# Designing an antibody against an acidic face of the molecular chaperone Tir

This site on the molecular chaperone Tir is crowded with carboxylates, with hydrophobic side chains lying between them. Covering a carboxylate strips away its water, a cost that a binder must repay with hydrogen bonds or salt bridges.

Target sequence: MSENFKKVKAFLQELEYTILQENSDEELFVVEKDDAGITNLIIDCEDPIVIIEGVLFDVKTKTTELFESLLKKNREIIHGAFVLDETGTKVFFRDTLQLENLDLNELEASLNSLELLLSEYATEIIEFSK

Starting antibody Fv: VH: QVQLKQSDAELVKPGASVKISCKASGYDFTLYAMHWVKQKPEQGLDWIGYIKARWGFAKYNEKFKDKVTLTADKSSSTASMHLNSLTSEDSAVYFCKRNENGLSYWGQGTTLTVSS VL: DILMTQSHKFMSTSVGDRVSITCKASQDIEDYFAWYQQKPGRSPKVLIYSASTRDTGVPDRFTGSGSGTDFTLTISNVQSEDLTDYFCQQSYSLPRTFGVGTKLELK

Predicted starting complex, target first:
């Protein structure tokens, strides 16, 4: 287990995230924070970066209006972005941070961005998943 | 149950390229790296590298970085190892394997024979 | 690279005996260490992981011990099916590295 992986674990615990799965060989966590609406969030330590990714919703009907709306909202997101999977059938939140000298504040900022995104866009996410 | 099924044995000529595949089932292919290991007769095991299918990130043992390319196809849950510029030194049994916190699950092995 | 050294390539024993196979790491690897068994024509199978934890279904006669640099696999009451190859592996850092193996043979 690398020092960076141990550091990220300590940060997740301090931020009161529940670690659902810890894959030490892959240096990957699956985490949740129920009161923030975050479920099955992937935290993957891939030196020199850490990848934060969680599924937001399934794309039922691919429309220009949907994708344009997501791209416009990305301008308002301070950390991370809405992204699509390879098939365009799922929308994720995704952020990447550097592992070198990563501190609690940097990880917290990315995770708070996701929490805020979920609270501000809850209604629209529901509409998009229809 | 975790299963890793590898492609059939290959007999190839020097200078050619070959692709060895490993189809995974019984788990979320995107949450675990797929590792590759080389075993020559009467020699030890050499770790080749791994690929994480979720991102397409691969890491290589330095001794194999110019010989091997690792890929993964999420839709078919299949990891592949491409070996180029084959020589007799590449003749070996190649295994895919998946780890889980110290545990490991191995494919059945693919025998590669490079012969003129 | 972390060198994993198994000092004996071959060891002779008899059914019912107690035998110990050793593996030494070139640096401290904590307990990021595993023992594998490999029968001829078969893929390796993990016996012990995290230095001392038996995998599910591995008989109690297999015991892993040690930490840091010195590791031991002990087989009590050796059975005929145990007369095969044993490899150690470190999972502390990349590249992953293996010992050259120890073949346990009938005396």
């Amino acid at each position: 287990m690398s020092e960076n992986f141990k550091k990220v674990k300590a940060f997740l615990q301090e931020l009161e995230y529940t670690i659902l799965q810890e894959n030490s060989d892959e240096e990957l966590f699956v985490v949740e924070k129920d009161d923030a609406g975050i479920t099955n969030l992937i935290i993957d330590c891939e030196d020199p970066i850490v990848i934060i990714e969680g599924v937001l919703f399934d794309v039922k009907t691919k429309t220009t209006e949907l994708f344009e709306s997501l791209l416009k909202k990305n301008r308002e997101i301070i950390h991370g972005a809405f992204v699509l999977d390879e098939t365009g059938t799922k929308v994720f939140f995704r952020d990447t941070l550097q592992l070198e000298n990563l501190d609690l504040n940097e990880l917290e900022a990315s995770l708070n961005s996701l929490e805020l995104l979920l609270s501000e866009y809850a209604t629209e996410i529901i509409e998009f998943s229809k | 149950q975790v299963q890793l099924k590898q492609s059939d044995a290959e007999l190839v000529k020097p200078g050619a390229s070959v692709k060895i595949s490993c189809k995974a089932s019984g788990y979320d292919f995107t949450l675990y790296a797929m590792h590759w290991v080389k075993q020559k007769p009467e020699q030890g095991l050499d770790w080749i590298g791994y690929i994480k299918a979720r991102w397409g990130f691969a890491k290589y043992n330095e001794k194999f970085k110019d010989k091997v390319t690792l890929t993964a196809d999420k839709s078919s849950s299949t990891a592949s190892m491409h070996l180029n510029s084959l020589t007799s030194e590449d003749s070996a049994v190649y295994f895919c394997k998946r780890n889980e916190n110290g545990l490991s699950y191995w494919g059945q092995g693919t025998t590669l024979t490079v012969s003129s | 690279d972390i060198l994993m050294t198994q000092s004996h390539k071959f060891m002779s024993t008899s059914v019912g005996d107690r035998v110990s196979i050793t593996c030494k790491a070139s640096q401290d690897i904590e307990d990021y260490f595993a023992w594998y068994q490999q029968k001829p024509g078969r893929s390796p199978k993990v016996l012990i992981y995290s230095a001392s934890t038996r995998d599910t279904g591995v008989p109690d006669r297999f015991t892993g011990s040690g930490s840091g640099t010195d590791f031991t696999l002990t087989i009590s009451n050796v059975q005929s099916e145990d007369l095969t190859d044993y490899f150690c592996q470190q999972s502390y850092s990349l590249p992953r590295t293996f010992g050259v193996g120890t073949k346990l043979e009938l005396k």

Every structure and binding effect here is computed rather than measured. H: and L: mark the binder's heavy and light chains, and unprefixed residues are the target's. Numbering runs sequentially along each chain. Each round mutates the template, the best design so far.

## Round 1

We begin with threonine in place of H:Asn101, which hydrogen-bonds to Ser24 and the Glu22 backbone. Carrying this mutation, the antibody is predicted to bind more weakly than the template. Its placement is uncertain, but threonine may be too short to keep those bonds.

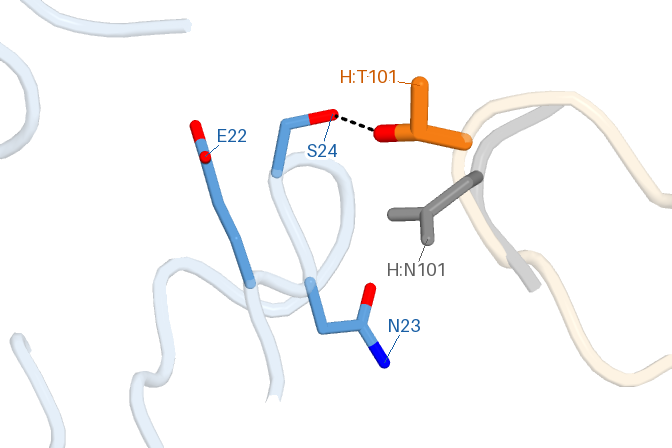
Threonine (orange) in place of H:Asn101 (gray), with target residues Glu22, Asn23 and Ser24 (blue). Only one of the repeated predictions is pictured each time, with dashes for its possible hydrogen bonds; the text follows the consensus of the predictions, so the two can differ.

## Round 2

Lysine goes in place of H:Tyr32, which hydrogen-bonds to Gln21 and touches Asn23, and phenylalanine in place of L:Tyr32, which touches Met1. The variant is a far weaker predicted hit than the template. No reliable complex emerges, and the two effects cannot be separated.

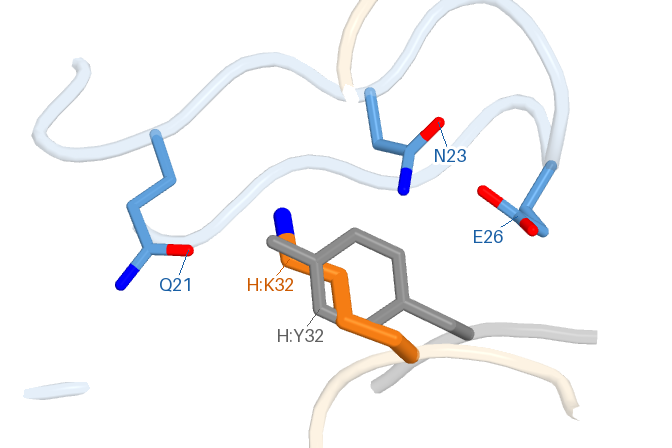
Lysine in place of H:Tyr32, with Gln21, Asn23 and Glu26.

## Round 3

Histidine goes in place of H:Trp55, which hydrogen-bonds to Asp44 and lies against Ile51, Glu53 and Arg94. With this mutation, predicted binding gets better, and the variant becomes the template. Histidine keeps the Ile51 contact and hydrogen-bonds to Glu46 and Glu53. A smaller, more polar ring probably suits these charged surroundings.

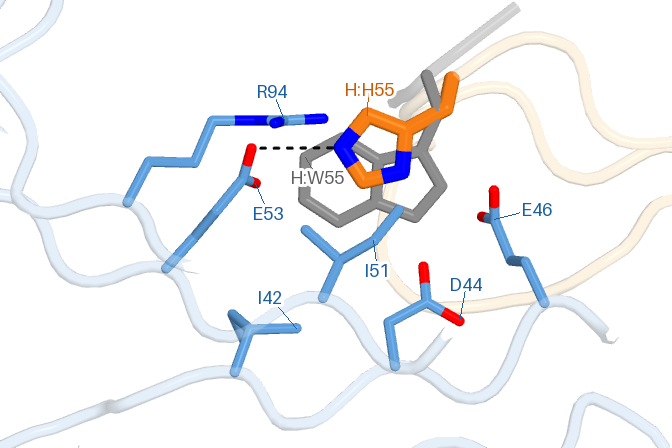
Histidine in place of H:Trp55, with Asp44, Glu46, Ile51 and Glu53.

## Round 4

Glutamate goes in place of H:Asp28, which has no lasting contact, and phenylalanine in place of H:Leu31, which touches Leu28 and Val30 and bonds through its backbone to Asn23. Carrying both, the antibody is expected to bind far more strongly and becomes the template.

The binder repositions. H:Phe31 rests on Ile42, Glu53, Gly54, Val55 and Phe92, while H:Glu28 meets Lys90 and Phe92, close to the like-charged Asp85. H:His35 gains a hydrogen bond to Glu26. Burying a ring on this largely hydrophobic patch plausibly helps, though neither mutation is tested alone.

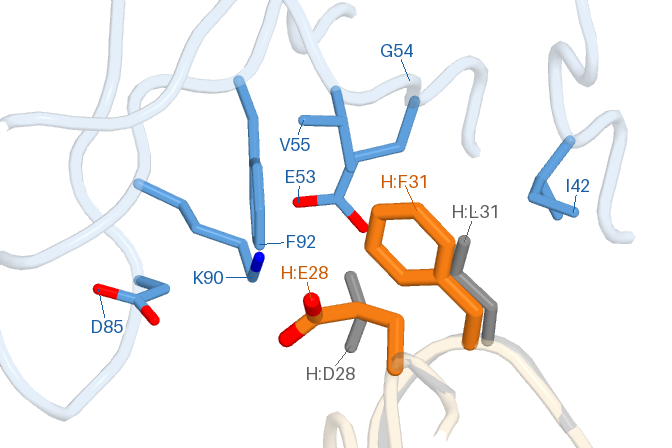
Phenylalanine in place of H:Leu31 and glutamate in place of H:Asp28, with Ile42, Val55, Lys90 and Phe92, the old binder overlaid on the new pose.

## Round 5

Methionine goes in place of H:Arg54, which forms salt bridges with Asp44, Glu46 and Glu53, and threonine in place of H:Asn101, now contacting Gln21. This is a far weaker predicted hit than the template. Methionine only grazes Glu53 and Phe92, and threonine touches Gln21 without the former backbone hydrogen bond. Removing a positive charge from the acidic cluster is probably costly, but threonine was already unfavorable alone.

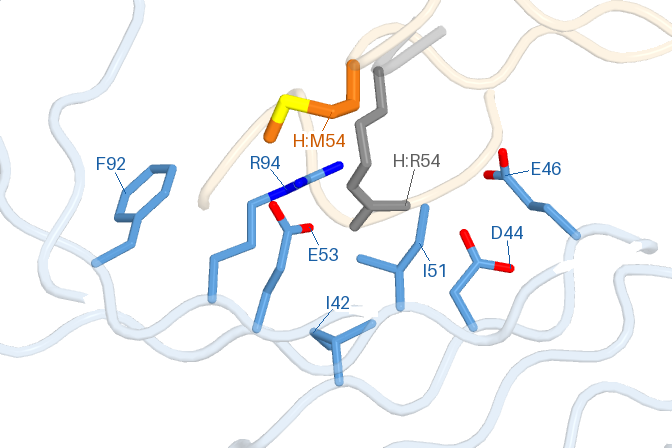
Methionine in place of H:Arg54, with Asp44, Glu46, Glu53 and Phe92.

## Round 6

Leucine goes in place of H:Phe57, which leans on Glu46, and valine in place of L:Ile29, which has no persistent target contact. With this pair, modelled binding improves, and both enter the template.

Leucine still touches Glu46, and valine finds no partner. Elsewhere, H:His55 regains contacts with Glu46 and Ile51, and L:Tyr32 gains a hydrogen bond to Lys9. The benefit may be indirect and could come from either mutation.

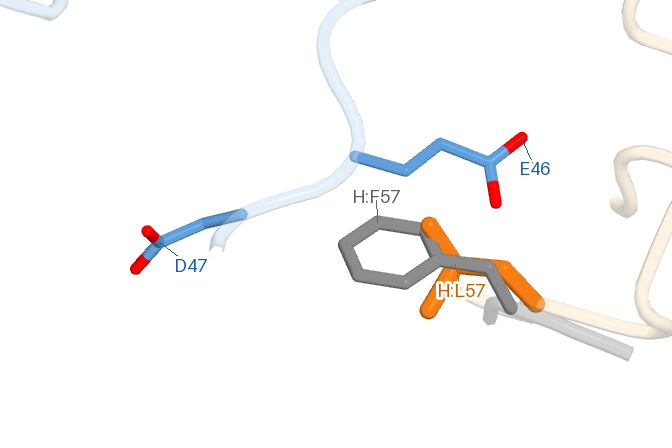
Leucine in place of H:Phe57, with Glu46 and Asp47.

## Round 7

Histidine goes in place of both H:Phe31, on the hydrophobic patch, and H:Leu57, beside Glu46. Carrying these, the antibody is predicted to bind far more weakly than the template. Its position cannot be assigned reliably. Polar rings may be poor substitutes for nonpolar packing at either site.

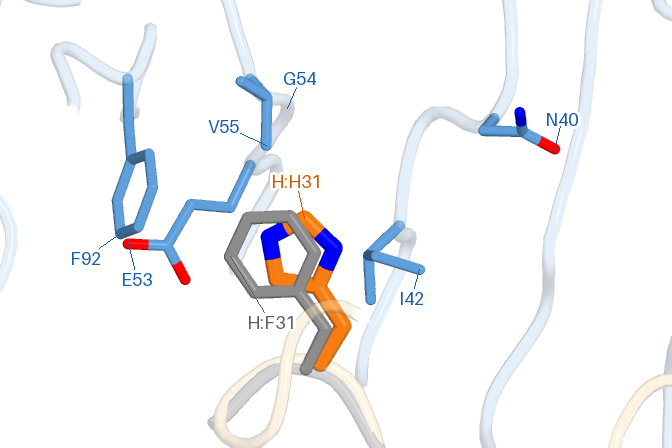
Histidine in place of H:Phe31, with Ile42, Val55 and Phe92, the variant overlaid on the earlier pose.

## Round 8

Glutamine goes in place of H:Asn99, which hydrogen-bonds to Asn23, and arginine in place of L:Tyr32, which bonds to Lys9 and Glu22 and covers Met1, Asn23 and Ser24. The result is a far weaker computed hit than the template.

Both new residues engage Asp25, arginine through a salt bridge. However, the binder shifts and H:Glu28 loses Lys90 and Phe92. The new contacts apparently fail to repay those given up.

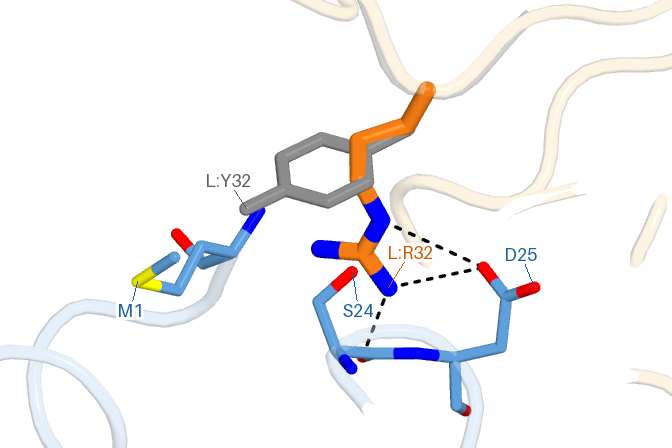
Arginine in place of L:Tyr32, with Met1, Ser24 and Asp25, the old binder overlaid on the new pose.

## Round 9

The single mutation is glutamate in place of L:Tyr32, the partner of Lys9 and Glu22. Here predicted binding gets far worse than the template's, with no dependable pose. Glutamate lacks the ring's packing surface and may be repelled by Glu22.

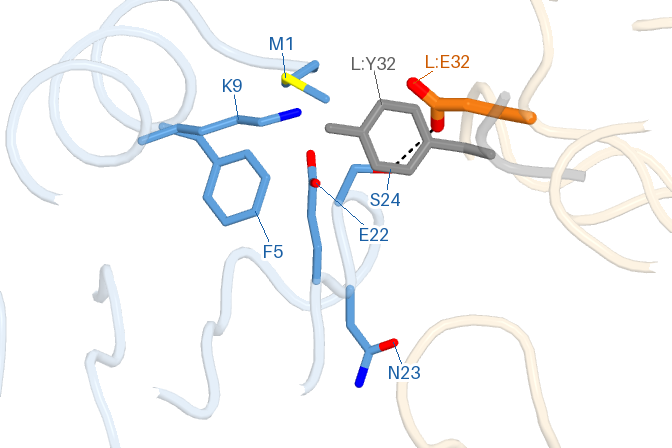
Glutamate in place of L:Tyr32, with Met1, Lys9 and Glu22.

## Round 10

Histidine goes in place of H:Leu57, which rests against Glu46. Carrying this alone, the antibody is expected to bind far more weakly than the template. Histidine hardly reaches Glu46, whose salt bridge passes from H:Arg54 to H:Lys52. Leucine may support the surrounding charge network better. This mutation could account for round 7 by itself, leaving the effect of H:His31 unresolved.

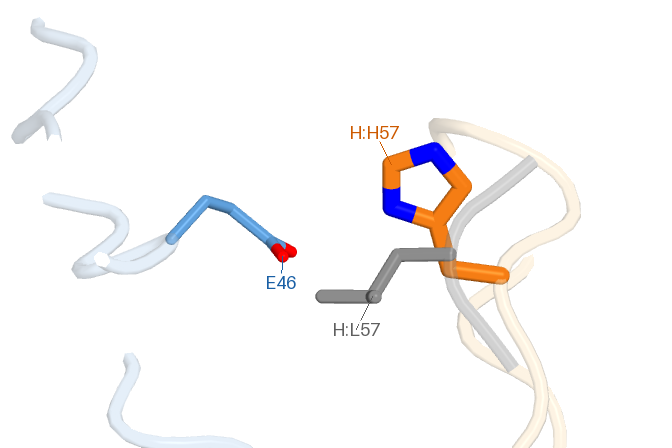
Histidine in place of H:Leu57, with Glu46.

## Round 11

Tryptophan goes in place of L:Tyr32, which both packs and hydrogen-bonds around Glu22. The variant is a far weaker predicted hit than the template. Tryptophan still covers Met1, Glu22 and Ser24, but the hydrogen bonds to Lys9 and Glu22 disappear. This suggests that tyrosine's hydroxyl matters as well as its ring.

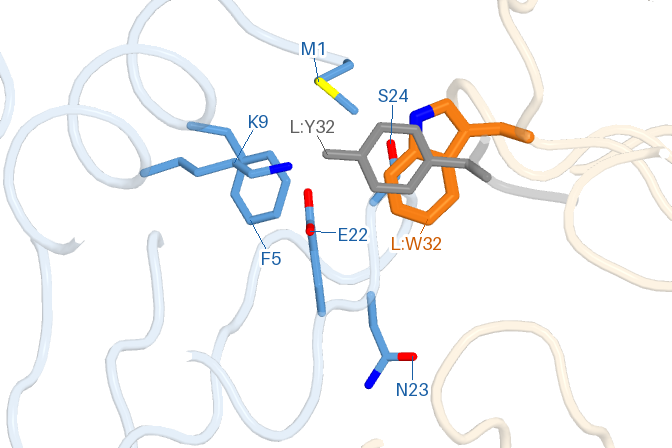
Tryptophan in place of L:Tyr32, with Met1, Lys9, Glu22 and Ser24.

## Round 12

Asparagine goes in place of H:Glu28, now salt-bridged to Lys90, and tryptophan in place of H:His55, now hydrogen-bonded to Glu46 and Arg94. With these, modelled binding falls far below the template's. No trustworthy contacts are available to explain it, though the result agrees with round 3's preference for histidine.

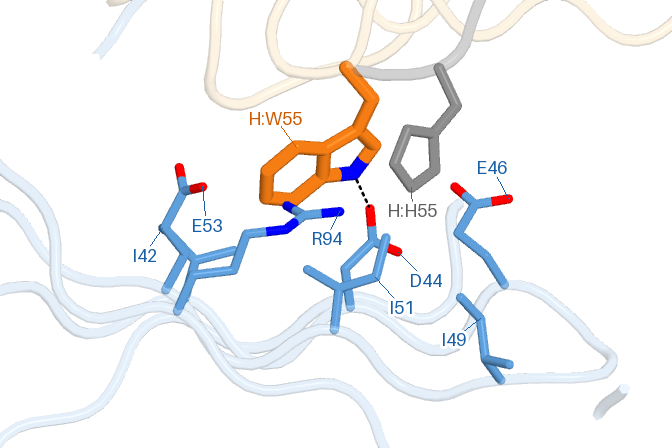
Tryptophan in place of H:His55, with Asp44, Glu46, Ile51 and Arg94.

## Round 13

Valine goes in place of H:Tyr32, now against Ile42, and glycine in place of H:Leu57, against Glu46. Carrying both, the antibody is predicted to bind more weakly than the template. Valine only brushes Leu28, Val30 and Ile42, glycine holds no contact, and H:His55 loses Ile51 and Arg94. Either smaller residue may leave a packing gap.

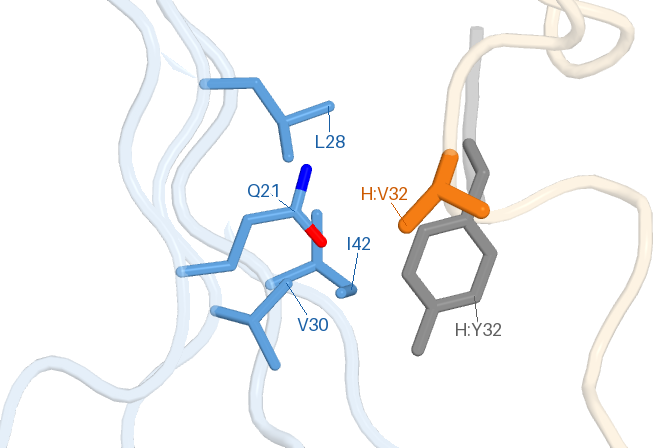
Valine in place of H:Tyr32, with Leu28, Val30 and Ile42.

## Round 14

Arginine goes in place of H:Leu57, beside Glu46, and tyrosine in place of L:Ser91, which hydrogen-bonds to Asn23 and, backbone to backbone, to Ser24 and Asp25. This is a far weaker computed hit than the template.

Arginine forms a salt bridge with Glu46, but tyrosine keeps only a backbone bond to Ser24, and H:Tyr50 loses its bond to Asp25. The bulky ring may disturb a close fit, or arginine may be a poor substitute for leucine.

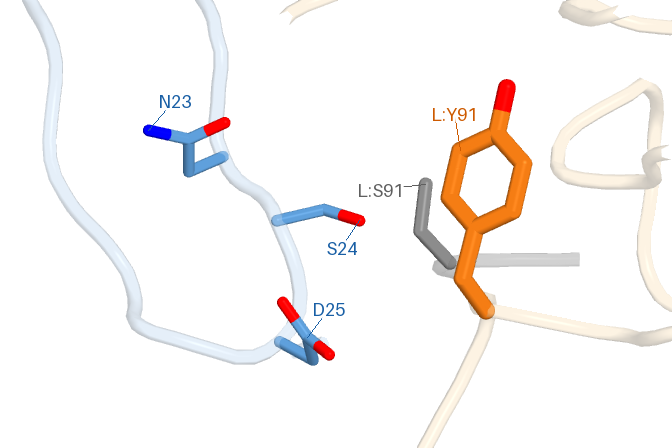
Tyrosine in place of L:Ser91, with Asn23, Ser24 and Asp25.

## Round 15

Leucine goes in place of H:Phe31, on the hydrophobic patch, and glutamine in place of H:Asn99, bonded to Asn23. With this pair, predicted binding gets far worse than the template's.

The binder shifts: leucine returns to Asn23 and Val30, glutamine bonds to Asp25, and H:Glu28 leaves Lys90 and Phe92. Phenylalanine may anchor the template's pose, but glutamine also accompanies a shift in round 8, so the cause remains open.

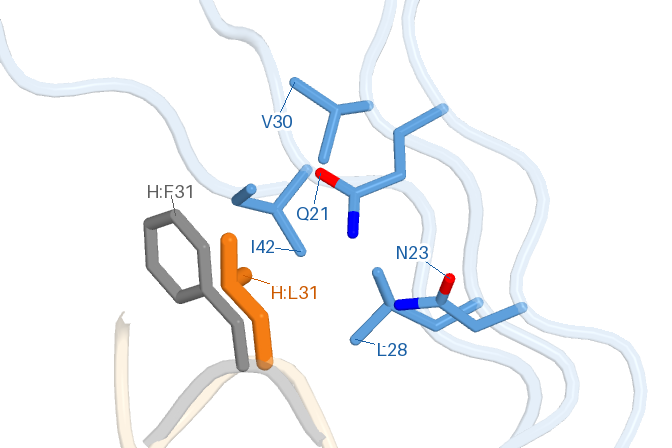
Leucine in place of H:Phe31, with Asn23, Val30 and Ile42, the old binder overlaid on the new pose.

## What this target wants

The best design is the template from round 6, predicted to bind far better than the start, with a confidently modelled interface. It carries H:Glu28, H:Phe31, H:His55, H:Leu57 and L:Val29.

Final sequence: VH: QVQLKQSDAELVKPGASVKISCKASGYEFTFYAMHWVKQKPEQGLDWIGYIKARHGLAKYNEKFKDKVTLTADKSSSTASMHLNSLTSEDSAVYFCKRNENGLSYWGQGTTLTVSS VL: DILMTQSHKFMSTSVGDRVSITCKASQDVEDYFAWYQQKPGRSPKVLIYSASTRDTGVPDRFTGSGSGTDFTLTISNVQSEDLTDYFCQQSYSLPRTFGVGTKLELK

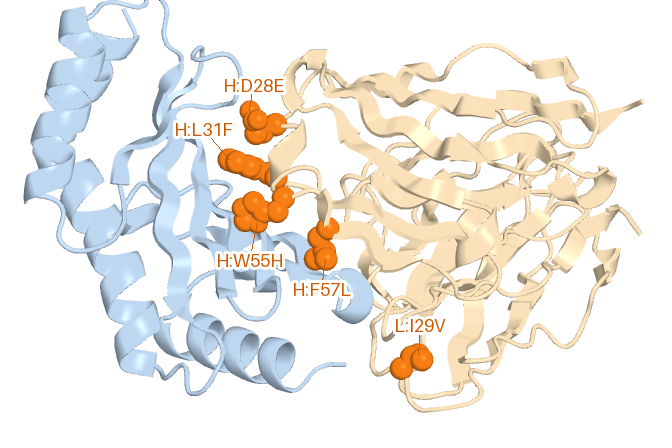
The final complex, with the target pale blue, the binder pale orange and the mutated side chains as orange spheres.

At the cluster of Asp44, Glu46 and Glu53, the predictions favor positive charge from H:Lys52 and H:Arg54, beside a compact polar ring at H:55 and a nonpolar leucine at H:57. Around Ile42, Val55 and Phe92, they favor aromatic packing from H:Phe31 and H:Tyr32, with H:Glu28 reaching Lys90, although this evidence comes from paired mutations.

From Glu22 to Glu26, they favor well-placed hydrogen bonds from L:Tyr32, a small L:Ser91, H:Asn99 and H:Asn101, with L:Arg96 pairing with Asp25 and Glu26. They disfavor replacing L:Tyr32, putting histidine at H:57 or threonine at H:101, and trading established packing and hydrogen bonds for a new salt bridge.